Biochemist: The target is a DUF4157 domain-containing protein from unclassified Caudoviricetes, possibly just one domain of it: MVIWESFARLLAKKVLGLLAREYMEYEGEKVEILFVRRLIPGWAWAQTWGRVILVRADHGDENSLNFLLRHEVVHVRQWKKYGFFFPFAYLFSSVKAFLSGKHPYYDNEFEAEAYKRG

The starting binder is a nanobody, numbered sequentially along its chain: QVQLVESGGGLVQPGGSLRLSCAASGFTEPINYMGWYRQAPGKQRELVARFSVVRSPKYADSVKGRFTISGDNAKNTVYLQMNSLKPEDTAVYYCNAITYSEDRPGEEDHYWGQGTQVTVSS

In silico complex, binder last:
Amino acid sequence: MVIWESFARLLAKKVLGLLAREYMEYEGEKVEILFVRRLIPGWAWAQTWGRVILVRADHGDENSLNFLLRHEVVHVRQWKKYGFFFPFAYLFSSVKAFLSGKHPYYDNEFEAEAYKRG
Amino acid sequence: QVQLVESGGGLVQPGGSLRLSCAASGFTEPINYMGWYRQAPGKQRELVARFSVVRSPKYADSVKGRFTISGDNAKNTVYLQMNSLKPEDTAVYYCNAITYSEDRPGEEDHYWGQGTQVTVSS
Repeated sequence: MVIWESFARLLAKKVLGLLAREYMEYEGEKVEILFVRRLIPGWAWAQTWGRVILVRADHGDENSLNFLLRHEVVHVRQWKKYGFFFPFAYLFSSVKAFLSGKHPYYDNEFEAEAYKRG
Repeated sequence: QVQLVESGGGLVQPGGSLRLSCAASGFTEPINYMGWYRQAPGKQRELVARFSVVRSPKYADSVKGRFTISGDNAKNTVYLQMNSLKPEDTAVYYCNAITYSEDRPGEEDHYWGQGTQVTVSS
């Protein structure tokens, strides 16, 4: 988990256009929010790497930030459960959904949980 | 080297206006907040206004509706437009910058300018 968090910070600084860093407790989770100019893929608004949450700086107002964080904090909890291996668990779930004729994102168990609980 | 350079203070009549500027240089971390504090003689330093590129500005209740903070990210500069000035606004105004280092998560680093005098007098 720590390695993925360090990668996310480096990516934010070197590639994504890091604008601001905040630390907060959100729904019982201590998180680091990195506000960036862009994300990869370009249509994404937020992305979670361990306890580091990348958020596009043009996300809108406080309500839109709260909407994004409700979803992303579920991923923080999933990261805490799986640790370093979460990206592999996530990928496996997407592959399993795809091979079952389902959507690799919306039928990914981690994304389904985030939409249900977020 | 980290530096905050303030300008725009001075003497003004009640009801007048002033615009303070603060330019930041030498920062290696992103500046999370820039803003203004003030300290009148015999009083504690208090927050006046705080600017962020990603969050709504925050104001002290005593200046809401009269003061406006804004920023220019291209220049790392913050401005405080002070309208309808009152004698109780007389103070030394300090530029403040806040950064959060990845090396010390959750810890704020505060940087201060030298201060600029604002005097509101008949």

Where do they meet?

Structural biologist: The site centers on a target strand running from Leu19 to Met24. Nearby are Phe35 on another strand, Leu18 and Ala57 in loops, and the helical residues Arg9, Lys13, Glu62 and Leu65. All three of the binder's CDR loops take part. Every structure and effect here is computed by comparing predicted interfaces, and none is measured.

Biochemist: What does Ser101Pro do in the binder's CDR3?

Structural biologist: It gives a predicted gain and becomes the current lead. Both residues make a backbone hydrogen bond to target Tyr23, so the contacts don't explain it. Proline may hold the loop in a shape suited to that bond.

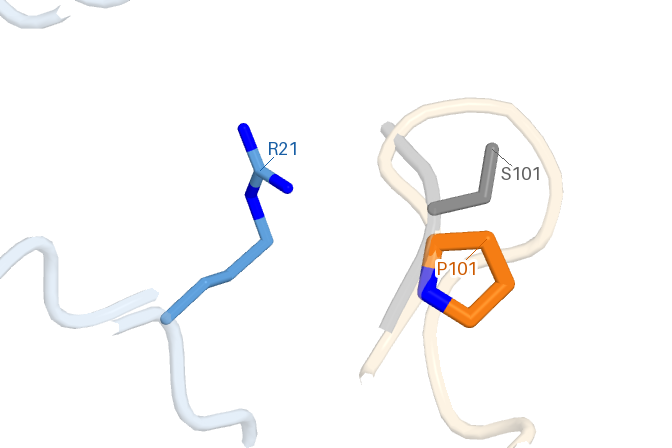
Ser101Pro near target Arg21, with the old side chain gray, the new one orange and target residues blue. Each close-up shows one of several predicted models, with close polar atoms joined by dashes; some don't hold up in repeat predictions, and the text doesn't count them.

Biochemist: And Pro30Val, in CDR1?

Structural biologist: Predicted binding is about the same, so proline stays. Valine keeps proline's contacts with target Leu18 and Ala20 and adds Leu19. Elsewhere, binder Glu102 gains a salt bridge to target Arg9, while binder Tyr100 loses its backbone bond to Arg21. Either small nonpolar residue seems to suit this hydrophobic patch.

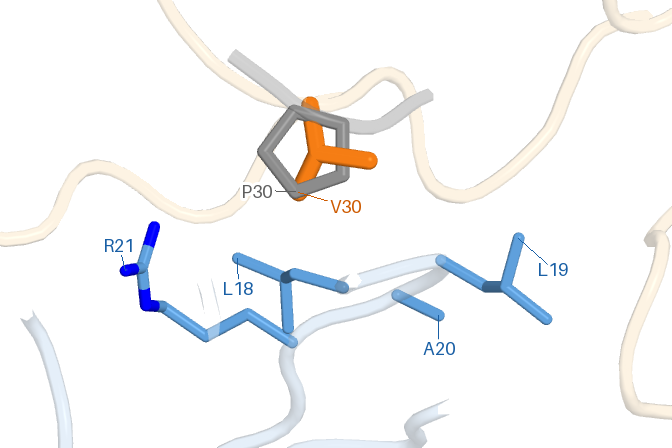
Pro30Val beside target Leu18, Leu19, Ala20 and Arg21.

Biochemist: What about Tyr100Asn in CDR3?

Structural biologist: There is little predicted difference, and tyrosine remains. It lies against target Arg21 and Tyr23 and bonds to Arg21 through its backbone, whereas asparagine keeps only the Tyr23 contact. The ring appears dispensable in this setting.

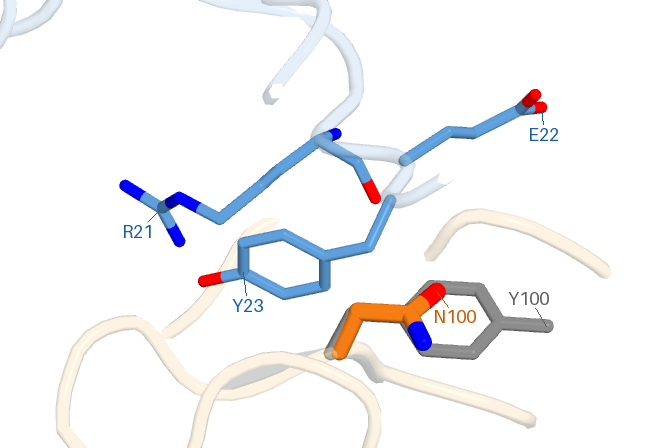
Tyr100Asn beside target Arg21, Glu22 and Tyr23.

Biochemist: Back at position 101, how does Pro101Thr fare?

Structural biologist: It is predicted to weaken binding. Threonine only grazes target Arg21 and Tyr23, and the backbone bond to Tyr23 disappears. Binder Pro30 also slips off target Ala20, and binder Glu102 stops resting against Arg21. Serine and proline both keep the bond, so threonine's branched side chain may favor a different loop shape.

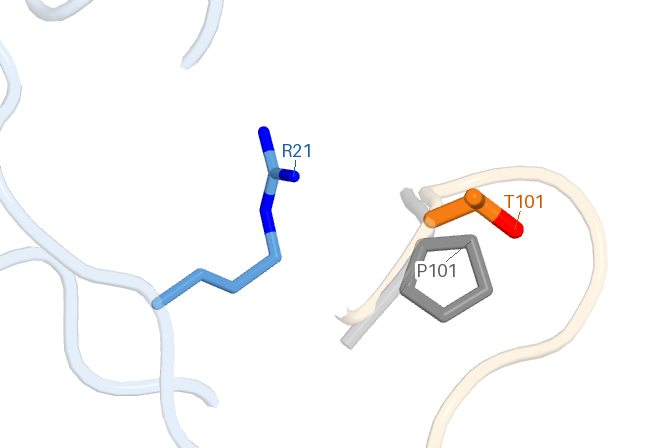
Pro101Thr near target Arg21.

Biochemist: What happens with Asn32Tyr in CDR1?

Structural biologist: That brings a large predicted loss. Asparagine sits against target Ala20 and Arg21 and hydrogen-bonds to the Arg21 backbone. With tyrosine, the binder can't be placed reliably. I suspect there is no room for a ring so close to the strand.

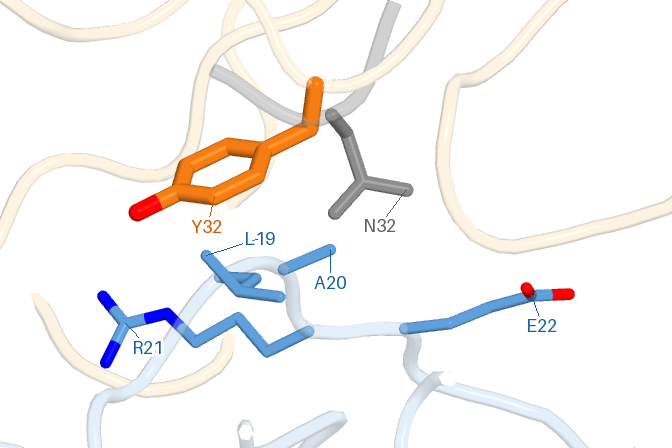
Asn32Tyr beside target Leu19, Ala20, Arg21 and Glu22.

Biochemist: Suppose Tyr100Trp and Pro105Ile come together in CDR3.

Structural biologist: The pair is predicted to weaken binding. Tryptophan keeps tyrosine's contacts and adds target Glu22, while isoleucine leans on target Tyr23 as proline does. The contacts offer no explanation, and neither change can be singled out.

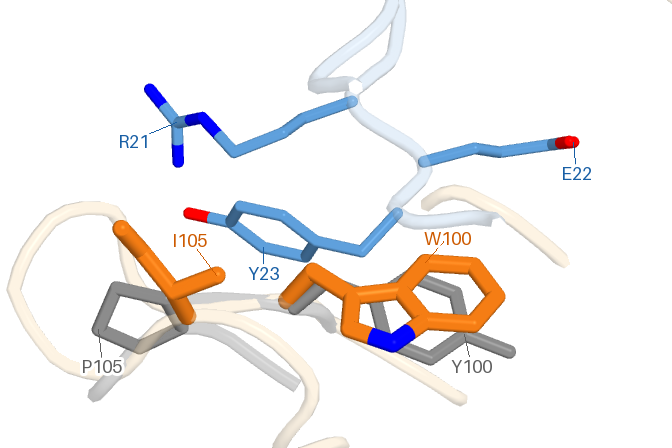
Tyr100Trp and Pro105Ile with target Arg21, Glu22 and Tyr23.

Biochemist: And Glu29Leu in CDR1 with Arg55Asn in CDR2?

Structural biologist: The predicted loss is large. In the current lead, binder Glu29 forms a salt bridge with target Arg21, and binder Arg55 with target Glu22 and Glu62. The mutant has no dependable docked position. Removing both complementary charges is a plausible cause, though their shares can't be separated.

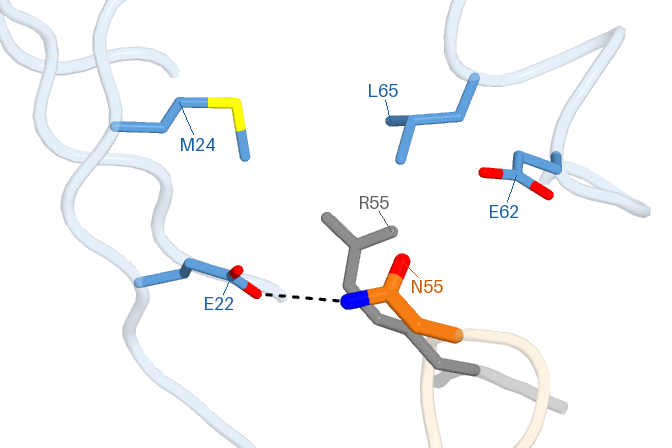
Arg55Asn among target Glu22, Met24, Glu62 and Leu65.

Biochemist: What does Asn32Ser do?

Structural biologist: It is predicted to strengthen binding greatly, and this mutant becomes the current lead. Serine keeps the hydrogen bond to the target Arg21 backbone without pressing against Ala20 and Arg21. Binder Tyr33 and Tyr100 now both rest on target Glu22. A smaller polar residue probably lets its neighbors settle against the strand, which also fits the result with tyrosine.

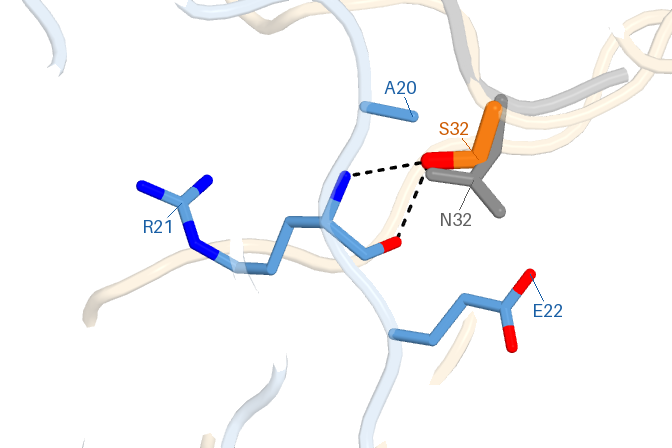
Asn32Ser beside target Ala20, Arg21 and Glu22.

Biochemist: How about Ser56Pro with Pro57Ile in CDR2?

Structural biologist: Together they yield a predicted gain, and both join the current lead. Neither original residue touches the target consistently. Now Pro56 meets target Glu62 and binder Arg55 reaches target Leu65, while Ile57 makes no lasting contact. Shifting the proline may reshape the loop toward that helix, but the credit belongs to the pair.

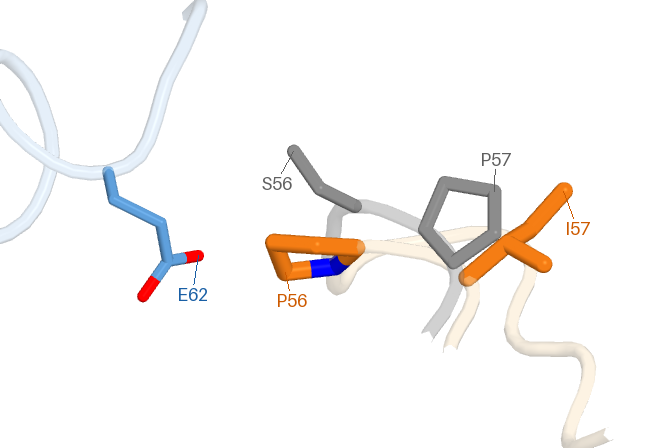
Ser56Pro and Pro57Ile near target Glu62.

Biochemist: What about Arg55Ser alone?

Structural biologist: Binding is predicted to weaken. Arginine lies along target Glu22, Phe35 and Leu65 and forms salt bridges with Glu22 and Glu62. Serine holds on to none of them. Like asparagine, it lacks the reach and positive charge that this spot appears to favor.

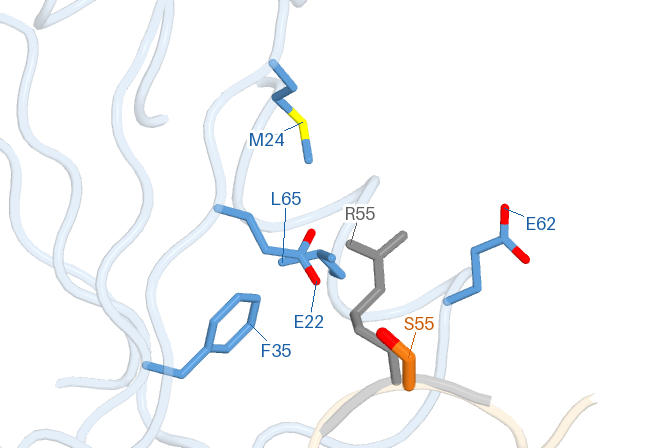
Arg55Ser among target Glu22, Met24, Phe35, Glu62 and Leu65.

Biochemist: And Glu107Gln in CDR3?

Structural biologist: The prediction is essentially unchanged, so glutamate stays. Both residues merely brush target Tyr23, and a charge at the rim of the interface seems to matter little here.

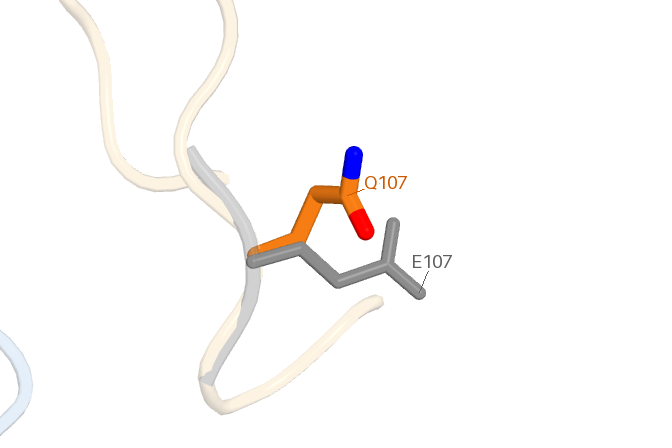
Glu107Gln, with no target residue close enough to be drawn.

Biochemist: What if position 32 reverts, with Ser32Asn?

Structural biologist: A large predicted loss follows. Asparagine still bonds to the target Arg21 backbone, and both it and binder Val54 gain contact with Ala20. However, binder Tyr33 loses its hydrogen bond and packing with target Glu22, and binder Arg55 no longer lies against Glu22. Again, extra bulk seems to displace the neighbors.

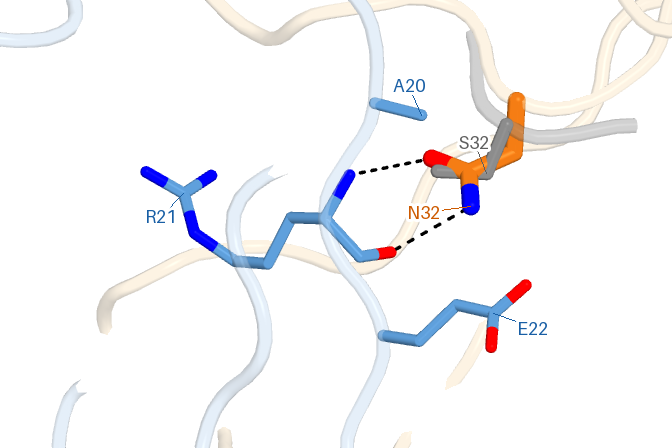
Ser32Asn beside target Ala20, Arg21 and Glu22.

Biochemist: What comes of Pro30Gly in CDR1 plus Gly106Pro in CDR3?

Structural biologist: They are predicted to weaken binding sharply. Gly30 gives up proline's hold on target Leu18 and Ala20, while Pro106 rests on target Tyr23, which glycine hardly reaches. Binder Val54 loses contact with target Ala57, and binder Arg55 its packing on Glu22. Uncovering the hydrophobic patch could be costly, since valine covers it and is tolerated, but a stiffer CDR3 could equally be responsible.

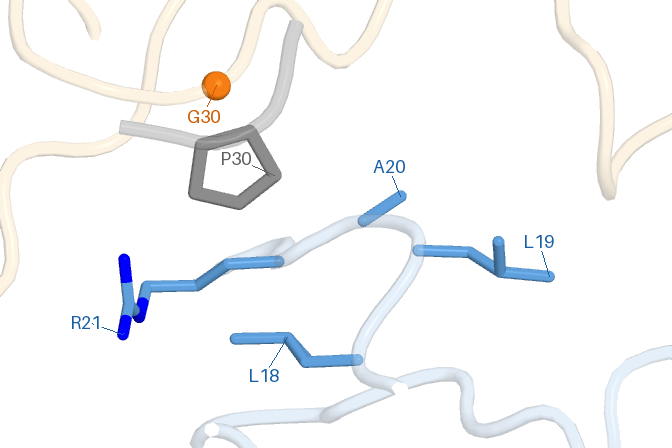
Pro30Gly beside target Leu18, Leu19, Ala20 and Arg21.

Biochemist: How does Tyr33Arg fare in CDR1?

Structural biologist: It produces a large predicted loss. Tyrosine both hydrogen-bonds to target Glu22 and packs against it. Arginine substitutes a salt bridge, and binder Arg55 loses touch with target Leu65. The ring's fit may matter more than charge, especially as Arg55 already pairs with Glu22.

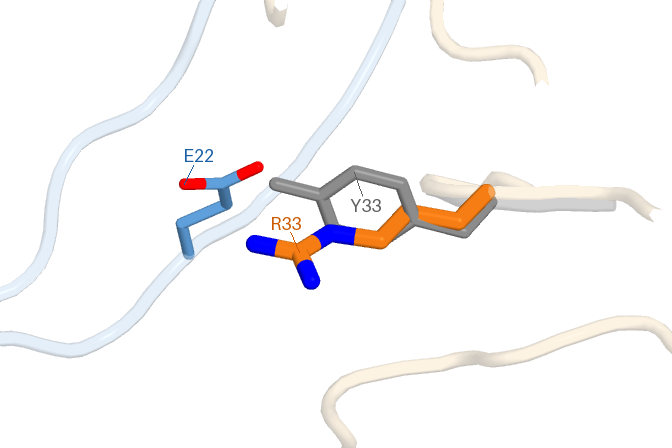
Tyr33Arg beside target Glu22.

Biochemist: And Tyr100Asp?

Structural biologist: Predicted binding falls steeply. Aspartate keeps the backbone bond to target Arg21 and the contacts with Arg21 and Tyr23, but loses Glu22. Binder Tyr33, Arg55 and Pro56 also lose packing on target Glu22, Leu65 and Glu62, respectively. Similarly sized asparagine is tolerated, albeit in an earlier lead, so I suspect the negative charge near Glu22.

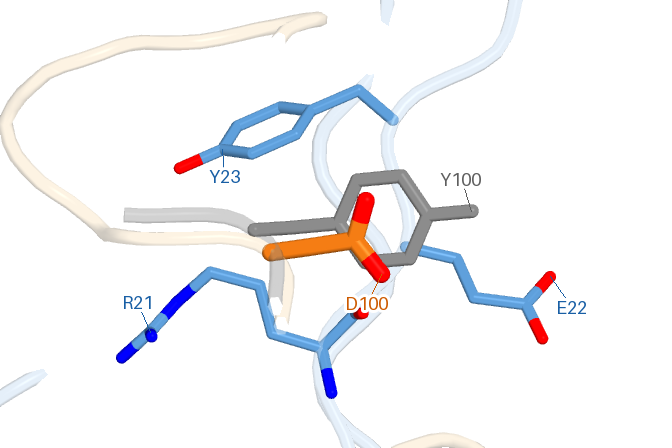
Tyr100Asp beside target Arg21, Glu22 and Tyr23.

Biochemist: What does Val54Ile do in CDR2?

Structural biologist: The result is a predicted loss. Valine nestles against target Phe35 and Ala57, while isoleucine keeps Phe35 but trades Ala57 for Ala20 and Glu22. Binder Tyr33 and Arg55 lose their packing on Glu22, and Arg55 also loses Leu65. The extra carbon probably crowds them.

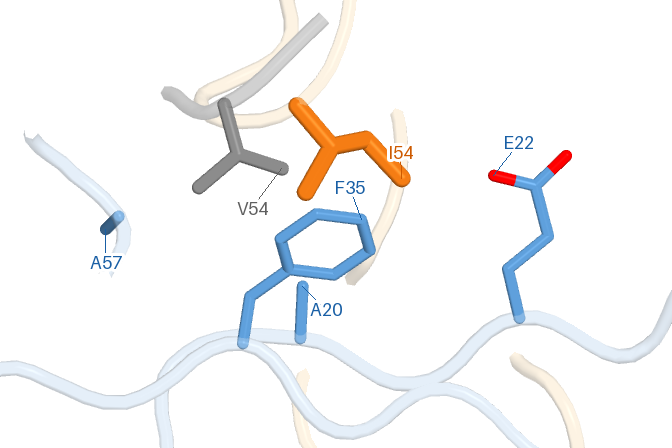
Val54Ile among target Ala20, Glu22, Phe35 and Ala57.

Biochemist: Which design comes out best overall?

Structural biologist: The one carrying Asn32Ser, Ser56Pro, Pro57Ile and Ser101Pro. Its interface is modelled with confidence, and it shows a large predicted gain over the start.

Its sequence is: QVQLVESGGGLVQPGGSLRLSCAASGFTEPISYMGWYRQAPGKQRELVARFSVVRPIKYADSVKGRFTISGDNAKNTVYLQMNSLKPEDTAVYYCNAITYPEDRPGEEDHYWGQGTQVTVSS

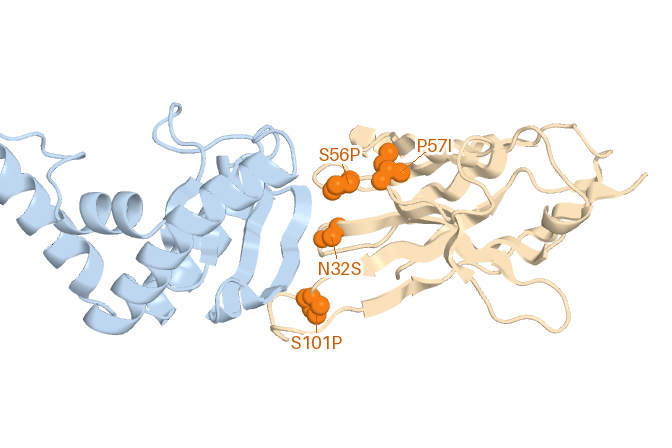
The final complex, with the target pale blue, the binder pale orange and side chains that differ from the start as orange spheres.

Biochemist: So what does this target want from a binder?

Structural biologist: The predictions favor a close fit along target Arg21, Glu22 and Tyr23. That means small, polar Ser32 bonding to the Arg21 backbone, Tyr33 on Glu22, and Pro101 preserving the backbone bond to Tyr23. They also favor long, positive Arg55 between target Glu22 and Glu62, followed by the Pro56 and Ile57 pair, with compact nonpolar residues at binder positions 30 and 54. Binder Glu29 and Glu102 complement the target's Arg21 and Lys13, though neither is tested alone.

They argue against extra bulk at binder positions 32 and 54, arginine at 33, a short neutral residue at 55, negative charge at 100 and threonine at 101. Here a new contact is often predicted to be a poor trade when it comes with a looser hold on target Glu22.